# Mutating a nanobody against a Vitreoscilla LprI-like domain

The target is the lysozyme inhibitor LprI-like N-terminal domain-containing protein from Vitreoscilla.

Target sequence: MKFTSVWFIGALMTISAVAYTQPTYDPECYAKAQYAQDAQRCNQIRHQHFDRILNQSYQALLKKQSKTGQKSLRQIQRAWLQERDDVCHELVAKAVVSAGQIGDACFADWTEERALTMRVWLQKNKRF

Starting nanobody, numbered sequentially along the chain: QVQLVESGGGSVQAGGSLRLSCAASGSISDIKFMGWFRQAPGKEREGVAALRRRYGVTYYANSVKGRFTVSLDNAKNTVYLQMNSLKPEDTALYYCAATRYAAGRSLDPSDYDYWGQGTQVTVSA

Computed backbone of the complex, before any changes:
């Protein structure tokens, strides 16, 4: 499953009904890491955590938009997803060592940043 | 708080070059994006060029691609705009801007929280 091996039509931005219990992200995760695998696990958990927040905030923001605003917001978010994927995959492709850790960190960083941004857009009632 | 101070503006003939600088100070550790915006008389402020501080990704308005280059010196917390092949339509007040939040398309002024006072660029025919 690419986050989802089940058929999530139009819901590929959410990993909602996962069969797995997902660990809660601890902001102190990196401070507790002793080995490289621990930091990589921190990145994976952080990515999953902020992916959930991003999807929740995105759906909430869509509900506040006009039909034209929803179209604009969907286009903007699709463009951002493509940009994240392009940048992070290029970093992985260029990595000589630790490609998995580099990729996991990149996805976590980009997704956290976007999730926090959408929370601000919600707070400000930003129209698209 | 974040302070942004632009410098390097001036008058130049078409085809010339200028380099703008923007020194950032204050609580800047959380700044995610920095960029350049401009406003000509009677027009709305528009995005010119911006960069993400992390991952080094840059963004350009179509009207300046190939002529302008945005760059960052992290050691000096200074963002630069190198402007080559200047045209009269580049005449504007140029603002440095920064934000702690991810910008939508990075050239949208409404996504930027901190602004400099601006530096004038005048390009004569």
């Amino acid at each position: 499953m690419k986050f989802t091996s089940v058929w999530f039509i139009g819901a590929l931005m959410t990993i909602s009904a996962v069969a797995y219990t997902q660990p809660t992200y601890d902001p102190e995760c990196y401070a507790k890491a002793q080995y490289a695998q621990d930091a990589q696990r921190c990145n994976q958990i952080r990515h999953q955590h902020f992916d959930r927040i991003l999807n929740q905030s995105y759906q909430a923001l869509l509900k506040k938009q006009s039909k034209t605003g929803q179209k604009s917001l969907r286009q903007i978010q699709r463009a951002w997803l493509q940009e994240r994927d392009d940048v992070c995959h290029e970093l992985v492709a260029k990595a000589v060592v630790s490609a998995g850790q580099i990729g996991d960190a990149c996805f976590a960083d980009w997704t956290e940043e976007r999730a926090l941004t959408m929370r601000v857009w919600l707070q400000k009632n930003k129209r698209f | 708080q974040v302070q942004l101070v632009e410098s390097g503006g001036g008058s130049v003939q078409a085809g010339g070059s200028l380099r703008l600088s923007c020194a950032a100070s204050g609580s800047i550790s959380d700044i995610k994006f920095m960029g350049w915006f401009r406003q000509a008389p009677g027009k709305e402020r528009e995005g010119v060029a911006a960069l993400r501080r992390r991952y080094g990704v840059t963004y350009y308005a179509n009207s300046v691609k190939g002529r302008f280059t945005v760059s960052l010196d992290n050691a000096k917390n200074t963002v630069y705009l190198q402007m080559n092949s200047l045209k009269p339509e580049d005449t504007a007040l140029y603002y440095c801007a920064a934000t702690r939040y991810a910008a939508g398309r990075s050239l949208d002024p409404s996504d930027y929280d901190y602004w400099g006072q601006g530096t004038q660029v005048t390009v004569s025919a």

All structures and outcomes here are computed, so they describe predicted interface quality and have not been checked by experiment.

## CDR3 and the target's C-terminal end

What happens when the nanobody's Gly104 goes to Ala and Asp111 to Glu? The calculation favors the pair, and this design becomes the parent for the next round. Gly104 only grazes the target's Arg114 and Trp121, whereas alanine nestles against Ile76, Trp121 and Phe128. Glu111 keeps the salt bridge to the target's Lys126 but gives up a hydrogen bond to Trp121, and the nanobody's Asp108 loses its own bridge to Lys126. A methyl group on a hydrophobic patch is a plausible source of the gain, though neither mutation is tested alone.

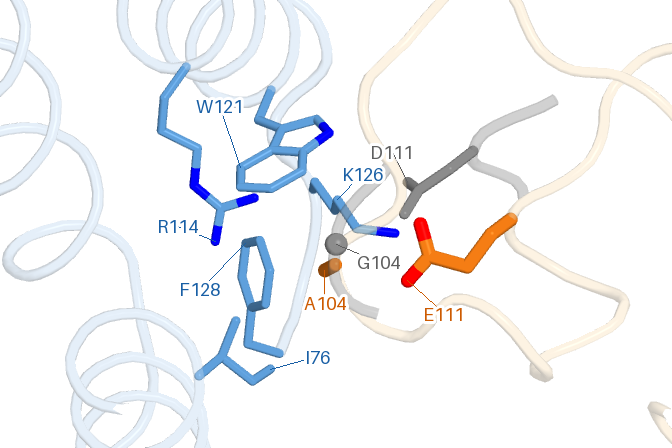
Gly104 to Ala and Asp111 to Glu, with old side chains in gray, new ones in orange, and target residues including Ile76, Trp121, Lys126 and Phe128 in blue. Here and below, any dashes link polar atoms that lie close in one sampled model; the text follows the consensus of the predictions, so the two can differ.

How does Tyr101 to Asp fare in the same loop? It is strongly disfavored, and the parent stays. The tyrosine rests on the target's Val120, while the aspartate variant has no reliable docked position. A short side chain may hold its charge too close to that nonpolar surface.

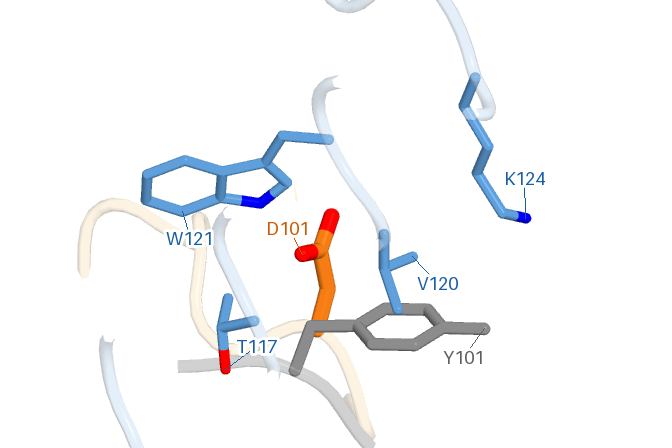
Tyr101 to Asp, laid onto the parent's pose, near the target's Thr117, Val120, Trp121 and Lys124.

## CDR2 and the surface around Trp110

What about the nanobody's Arg52 to Val? The calculation comes down heavily against it. Arginine forms salt bridges with the target's Glu83 and Glu113 while lying against Trp110. Valine has neither the charge nor the reach for that arrangement, which probably explains why the complex can no longer be placed with confidence.

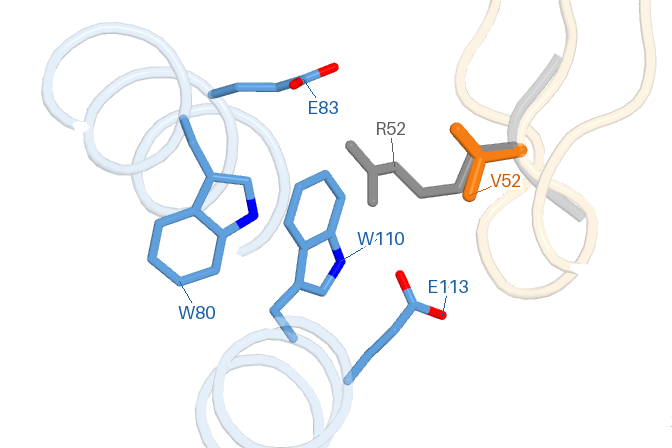
Arg52 to Val, overlaid on the parent's pose, with the target's Trp80, Glu83, Trp110 and Glu113.

And Tyr55 to Val? This mutation is also sharply disfavored. The nanobody's tyrosine spreads across the target's Val87, Leu91, Cys106, Asp109 and Trp110, and hydrogen-bonds to Asp109. With valine the binding mode becomes uncertain, suggesting that a small hydrophobic group cannot cover so broad a site.

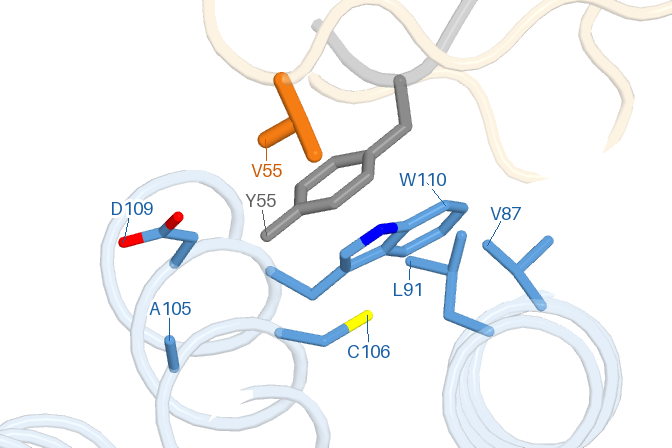
Tyr55 to Val beside target residues including Val87, Leu91, Asp109 and Trp110.

Does a longer side chain, Tyr55 to Lys, behave differently? It too ranks far below the parent, and no trustworthy pose emerges. Lysine could in principle pair with the target's Asp109, but a flexible, charged chain is presumably a poor substitute for a flat ring against Leu91 and Trp110.

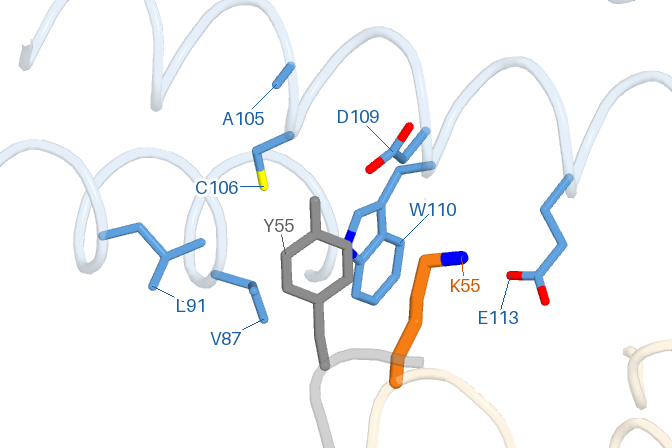
Tyr55 to Lys near the target's Leu91, Asp109, Trp110 and Glu113.

## The helix carrying Glu113 and Thr117

What comes of pairing Arg52 to Leu with Ala102 to Asp? The combination is disfavored and set aside. Leu52 still touches the target's Trp110, but both salt bridges go. Asp102 keeps alanine's packing on Glu113 and Thr117 and bridges to Arg114, though the backbone hydrogen bond to Thr117 disappears. Elsewhere, the nanobody's Lys32 pairs with Glu113, while Tyr55 lets go of Asp109. The new charge pairs apparently fail to cover the losses, but the cost cannot be divided between the mutations.

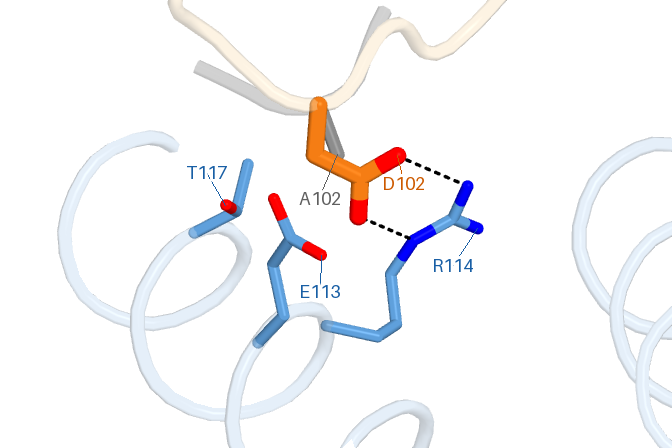
Ala102 to Asp, one of this round's two mutations, with the target's Glu113, Arg114 and Thr117.

What does Ala102 to Gly do on its own? The calculation favors it, giving a new parent. Glycine surrenders alanine's packing and backbone hydrogen bond, and merely brushes the target's Thr117 and Trp121. Over in CDR2, Val57 gains contact with the target's Val87. These contacts do not really explain the improvement, although a more flexible loop might let the nanobody settle differently.

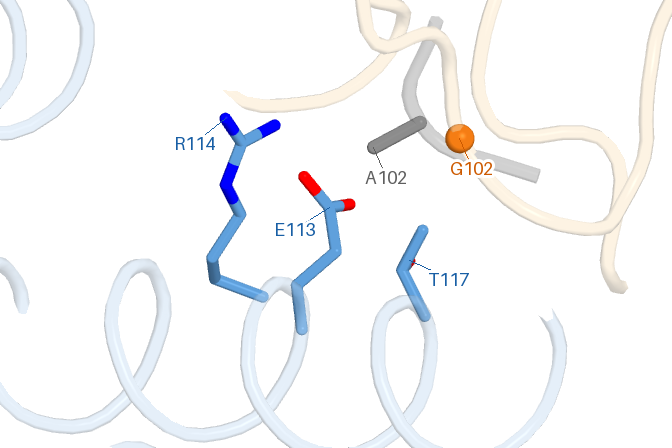
Ala102 to Gly alongside the target's Glu113, Arg114 and Thr117.

How is the interface affected by Lys32 to Ile, in CDR1, together with Arg52 to Asn? This variant is disfavored by a wide margin. In the parent, Lys32 leans on the target's Glu113 and Arg52 bridges Glu83 and Glu113. Without them, the prediction finds no convincing arrangement. Removing two positive charges from an acidic surface is a likely cause, and the earlier valine result suggests that losing Arg52 could be enough.

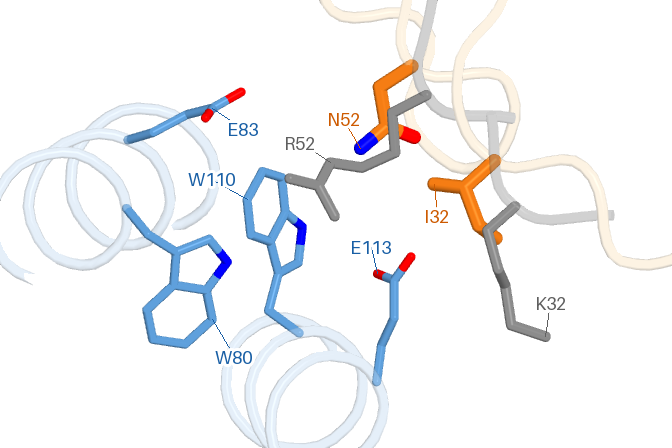
Lys32 to Ile and Arg52 to Asn, with the target's Trp80, Glu83, Trp110 and Glu113.

## Contacts at Val120 and Glu83

Where does Tyr101 to Glu land? It comes out about level with the parent, which is kept. Glutamate retains the packing on the target's Val120 and adds a salt bridge to Lys124, while the backbone hydrogen bond to Thr117 and the nanobody's Val57 contact with Val87 are lost. Negative charge is therefore tolerated here. Glutamate's extra carbon may let it reach the lysine where aspartate falls short.

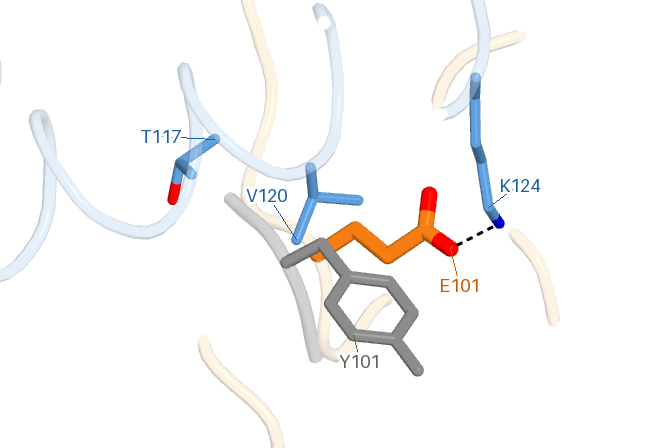
Tyr101 to Glu with the target's Thr117, Val120 and Lys124.

What if Tyr59 to Arg accompanies Tyr101 to Leu? The calculation disfavors the pair. The nanobody's Tyr59 packs against the target's Glu83 and hydrogen-bonds to it, yet arginine hardly meets that residue despite its opposite charge. Leu101 only skims Thr117, Val120 and Lys124, losing tyrosine's firmer hold. Both sites loosen, so either mutation could be responsible.

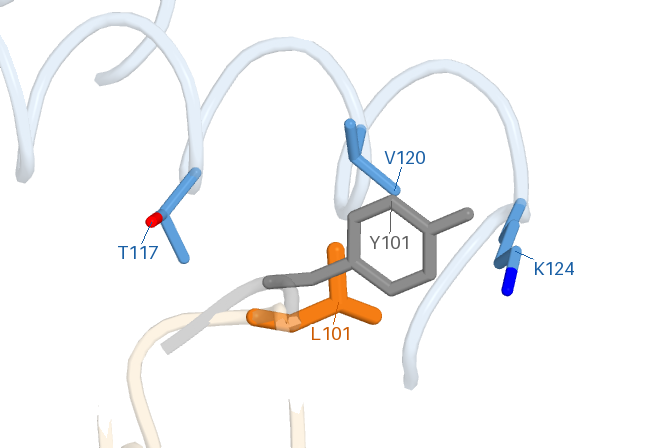
Tyr101 to Leu, one half of this round's pair, near the target's Thr117, Val120 and Lys124.

How about Tyr101 to Val with Ser106 to Tyr? This pair is favored, and both mutations pass into the new parent. Val101 preserves the backbone hydrogen bond to the target's Thr117 and the packing on Val120, so an aromatic ring is not required there. Ser106 has no lasting contact with the target, but Tyr106 lies against Glu83 and hydrogen-bonds to it. That addition is the more visible explanation, though no variant isolates it.

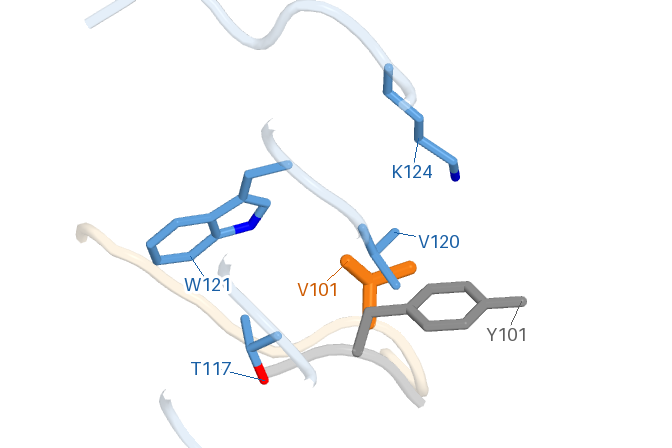
Tyr101 to Val, made alongside Ser106 to Tyr, with the target's Thr117, Val120, Trp121 and Lys124.

## CDR2 and its neighbors along the target's helices

What is the effect of Tyr55 to Leu? It is disfavored relative to the new parent. Leucine touches the target's Asp109, Trp110 and Glu113, but misses Leu91 and Cys106 and cannot hydrogen-bond to Asp109. The nanobody's Arg54 gains a salt bridge to Glu112, while Arg52 loses its bridge to Glu83 and Val101 its bond to Thr117. This suggests that Tyr55 helps position the wider interface.

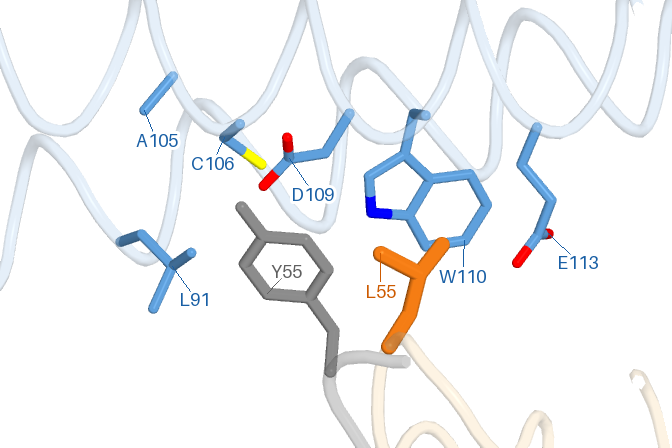
Tyr55 to Leu among target residues including Leu91, Cys106, Asp109 and Trp110.

And the same swap nearby, Tyr59 to Leu? The calculation strongly disfavors it. Tyrosine's packing and hydrogen bond with the target's Glu83 both vanish, and leucine finds no steady partner. Although the nanobody's Tyr106 also engages Glu83 in the parent, it seems unable to stand in for Tyr59.

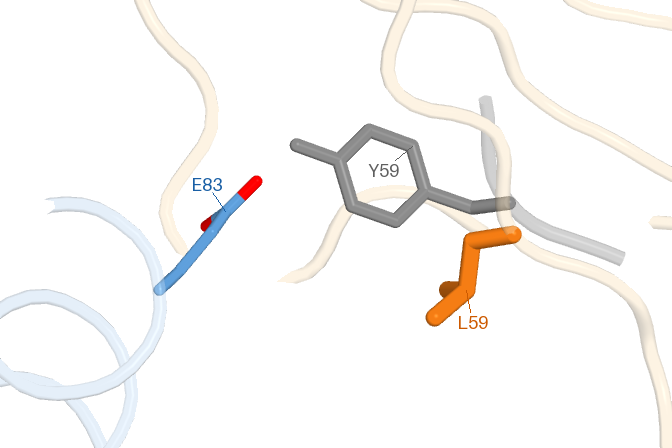
Tyr59 to Leu next to the target's Glu83.

What follows from Arg52 to Thr plus Tyr106 to Leu? The variant is heavily disfavored, with no dependable docking. The mutations remove arginine's bridges to the target's Glu83 and Glu113 along with Tyr106's hydrogen bond to Glu83. Since replacing Arg52 alone was very costly earlier, this round says little about Tyr106 itself.

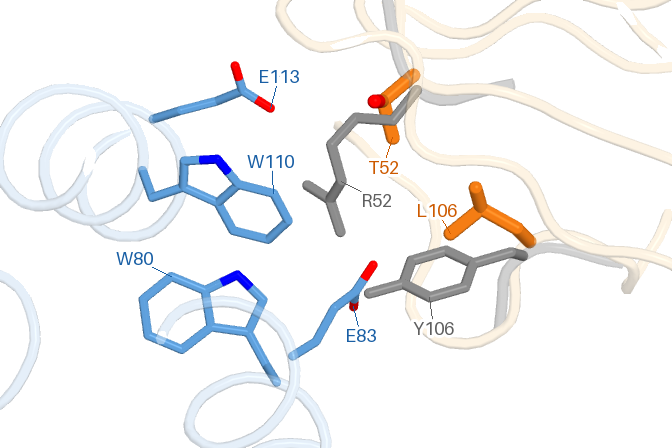
Arg52 to Thr and Tyr106 to Leu, placed on the parent's pose, with the target's Trp80, Glu83, Trp110 and Glu113.

How does the calculation treat Tyr55 to Phe with Val57 to Tyr? It disfavors them, leaving the parent unchanged. Phe55 stays against the target's Asp109 and Trp110, but lacks the hydroxyl for the hydrogen bond and no longer reaches Leu91 or Cys106. Tyr57 touches Val87 and Trp110, just as valine does. The missing hydroxyl may matter, or the bulkier neighbor may displace the ring.

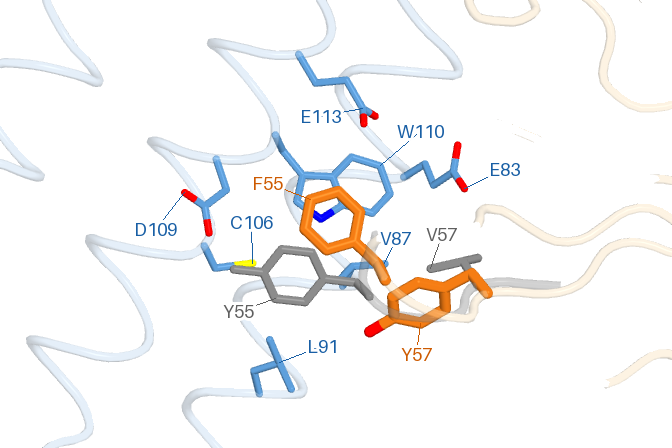
Tyr55 to Phe and Val57 to Tyr, with target residues including Val87, Leu91, Asp109 and Trp110.

## What this target wants

The best design carries Tyr101 to Val, Ala102 to Gly, Gly104 to Ala, Ser106 to Tyr and Asp111 to Glu, all in CDR3. The calculation favors it strongly over the start and predicts its interface with confidence.

Its sequence: QVQLVESGGGSVQAGGSLRLSCAASGSISDIKFMGWFRQAPGKEREGVAALRRRYGVTYYANSVKGRFTVSLDNAKNTVYLQMNSLKPEDTALYYCAATRVGAARYLDPSEYDYWGQGTQVTVSA

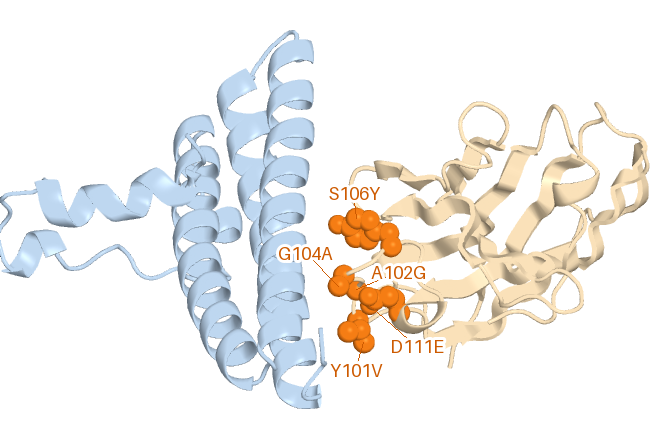
The whole final complex, with the target in pale blue, the nanobody in pale orange and the mutated side chains as orange spheres.

The predictions favor keeping three CDR2 anchors. Arg52 supplies a long, positive side chain between the target's Glu83 and Glu113. Tyr55 covers Leu91, Cys106 and Trp110 while hydrogen-bonding to Asp109, and Tyr59 offers a ring and hydroxyl to Glu83. Every variant that replaces one of these is disfavored.

CDR3 has more latitude. The predictions favor glycine at 102 and, as members of paired mutations, valine at 101 against the target's Val120, alanine at 104 against Ile76, Trp121 and Phe128, tyrosine at 106 beside Glu83, and glutamate at 111 opposite Lys126. They argue against aspartate at 101, against trading the CDR2 anchors for aliphatic side chains, and against assuming that a positive charge can replace a well-placed tyrosine just because an acidic residue is nearby.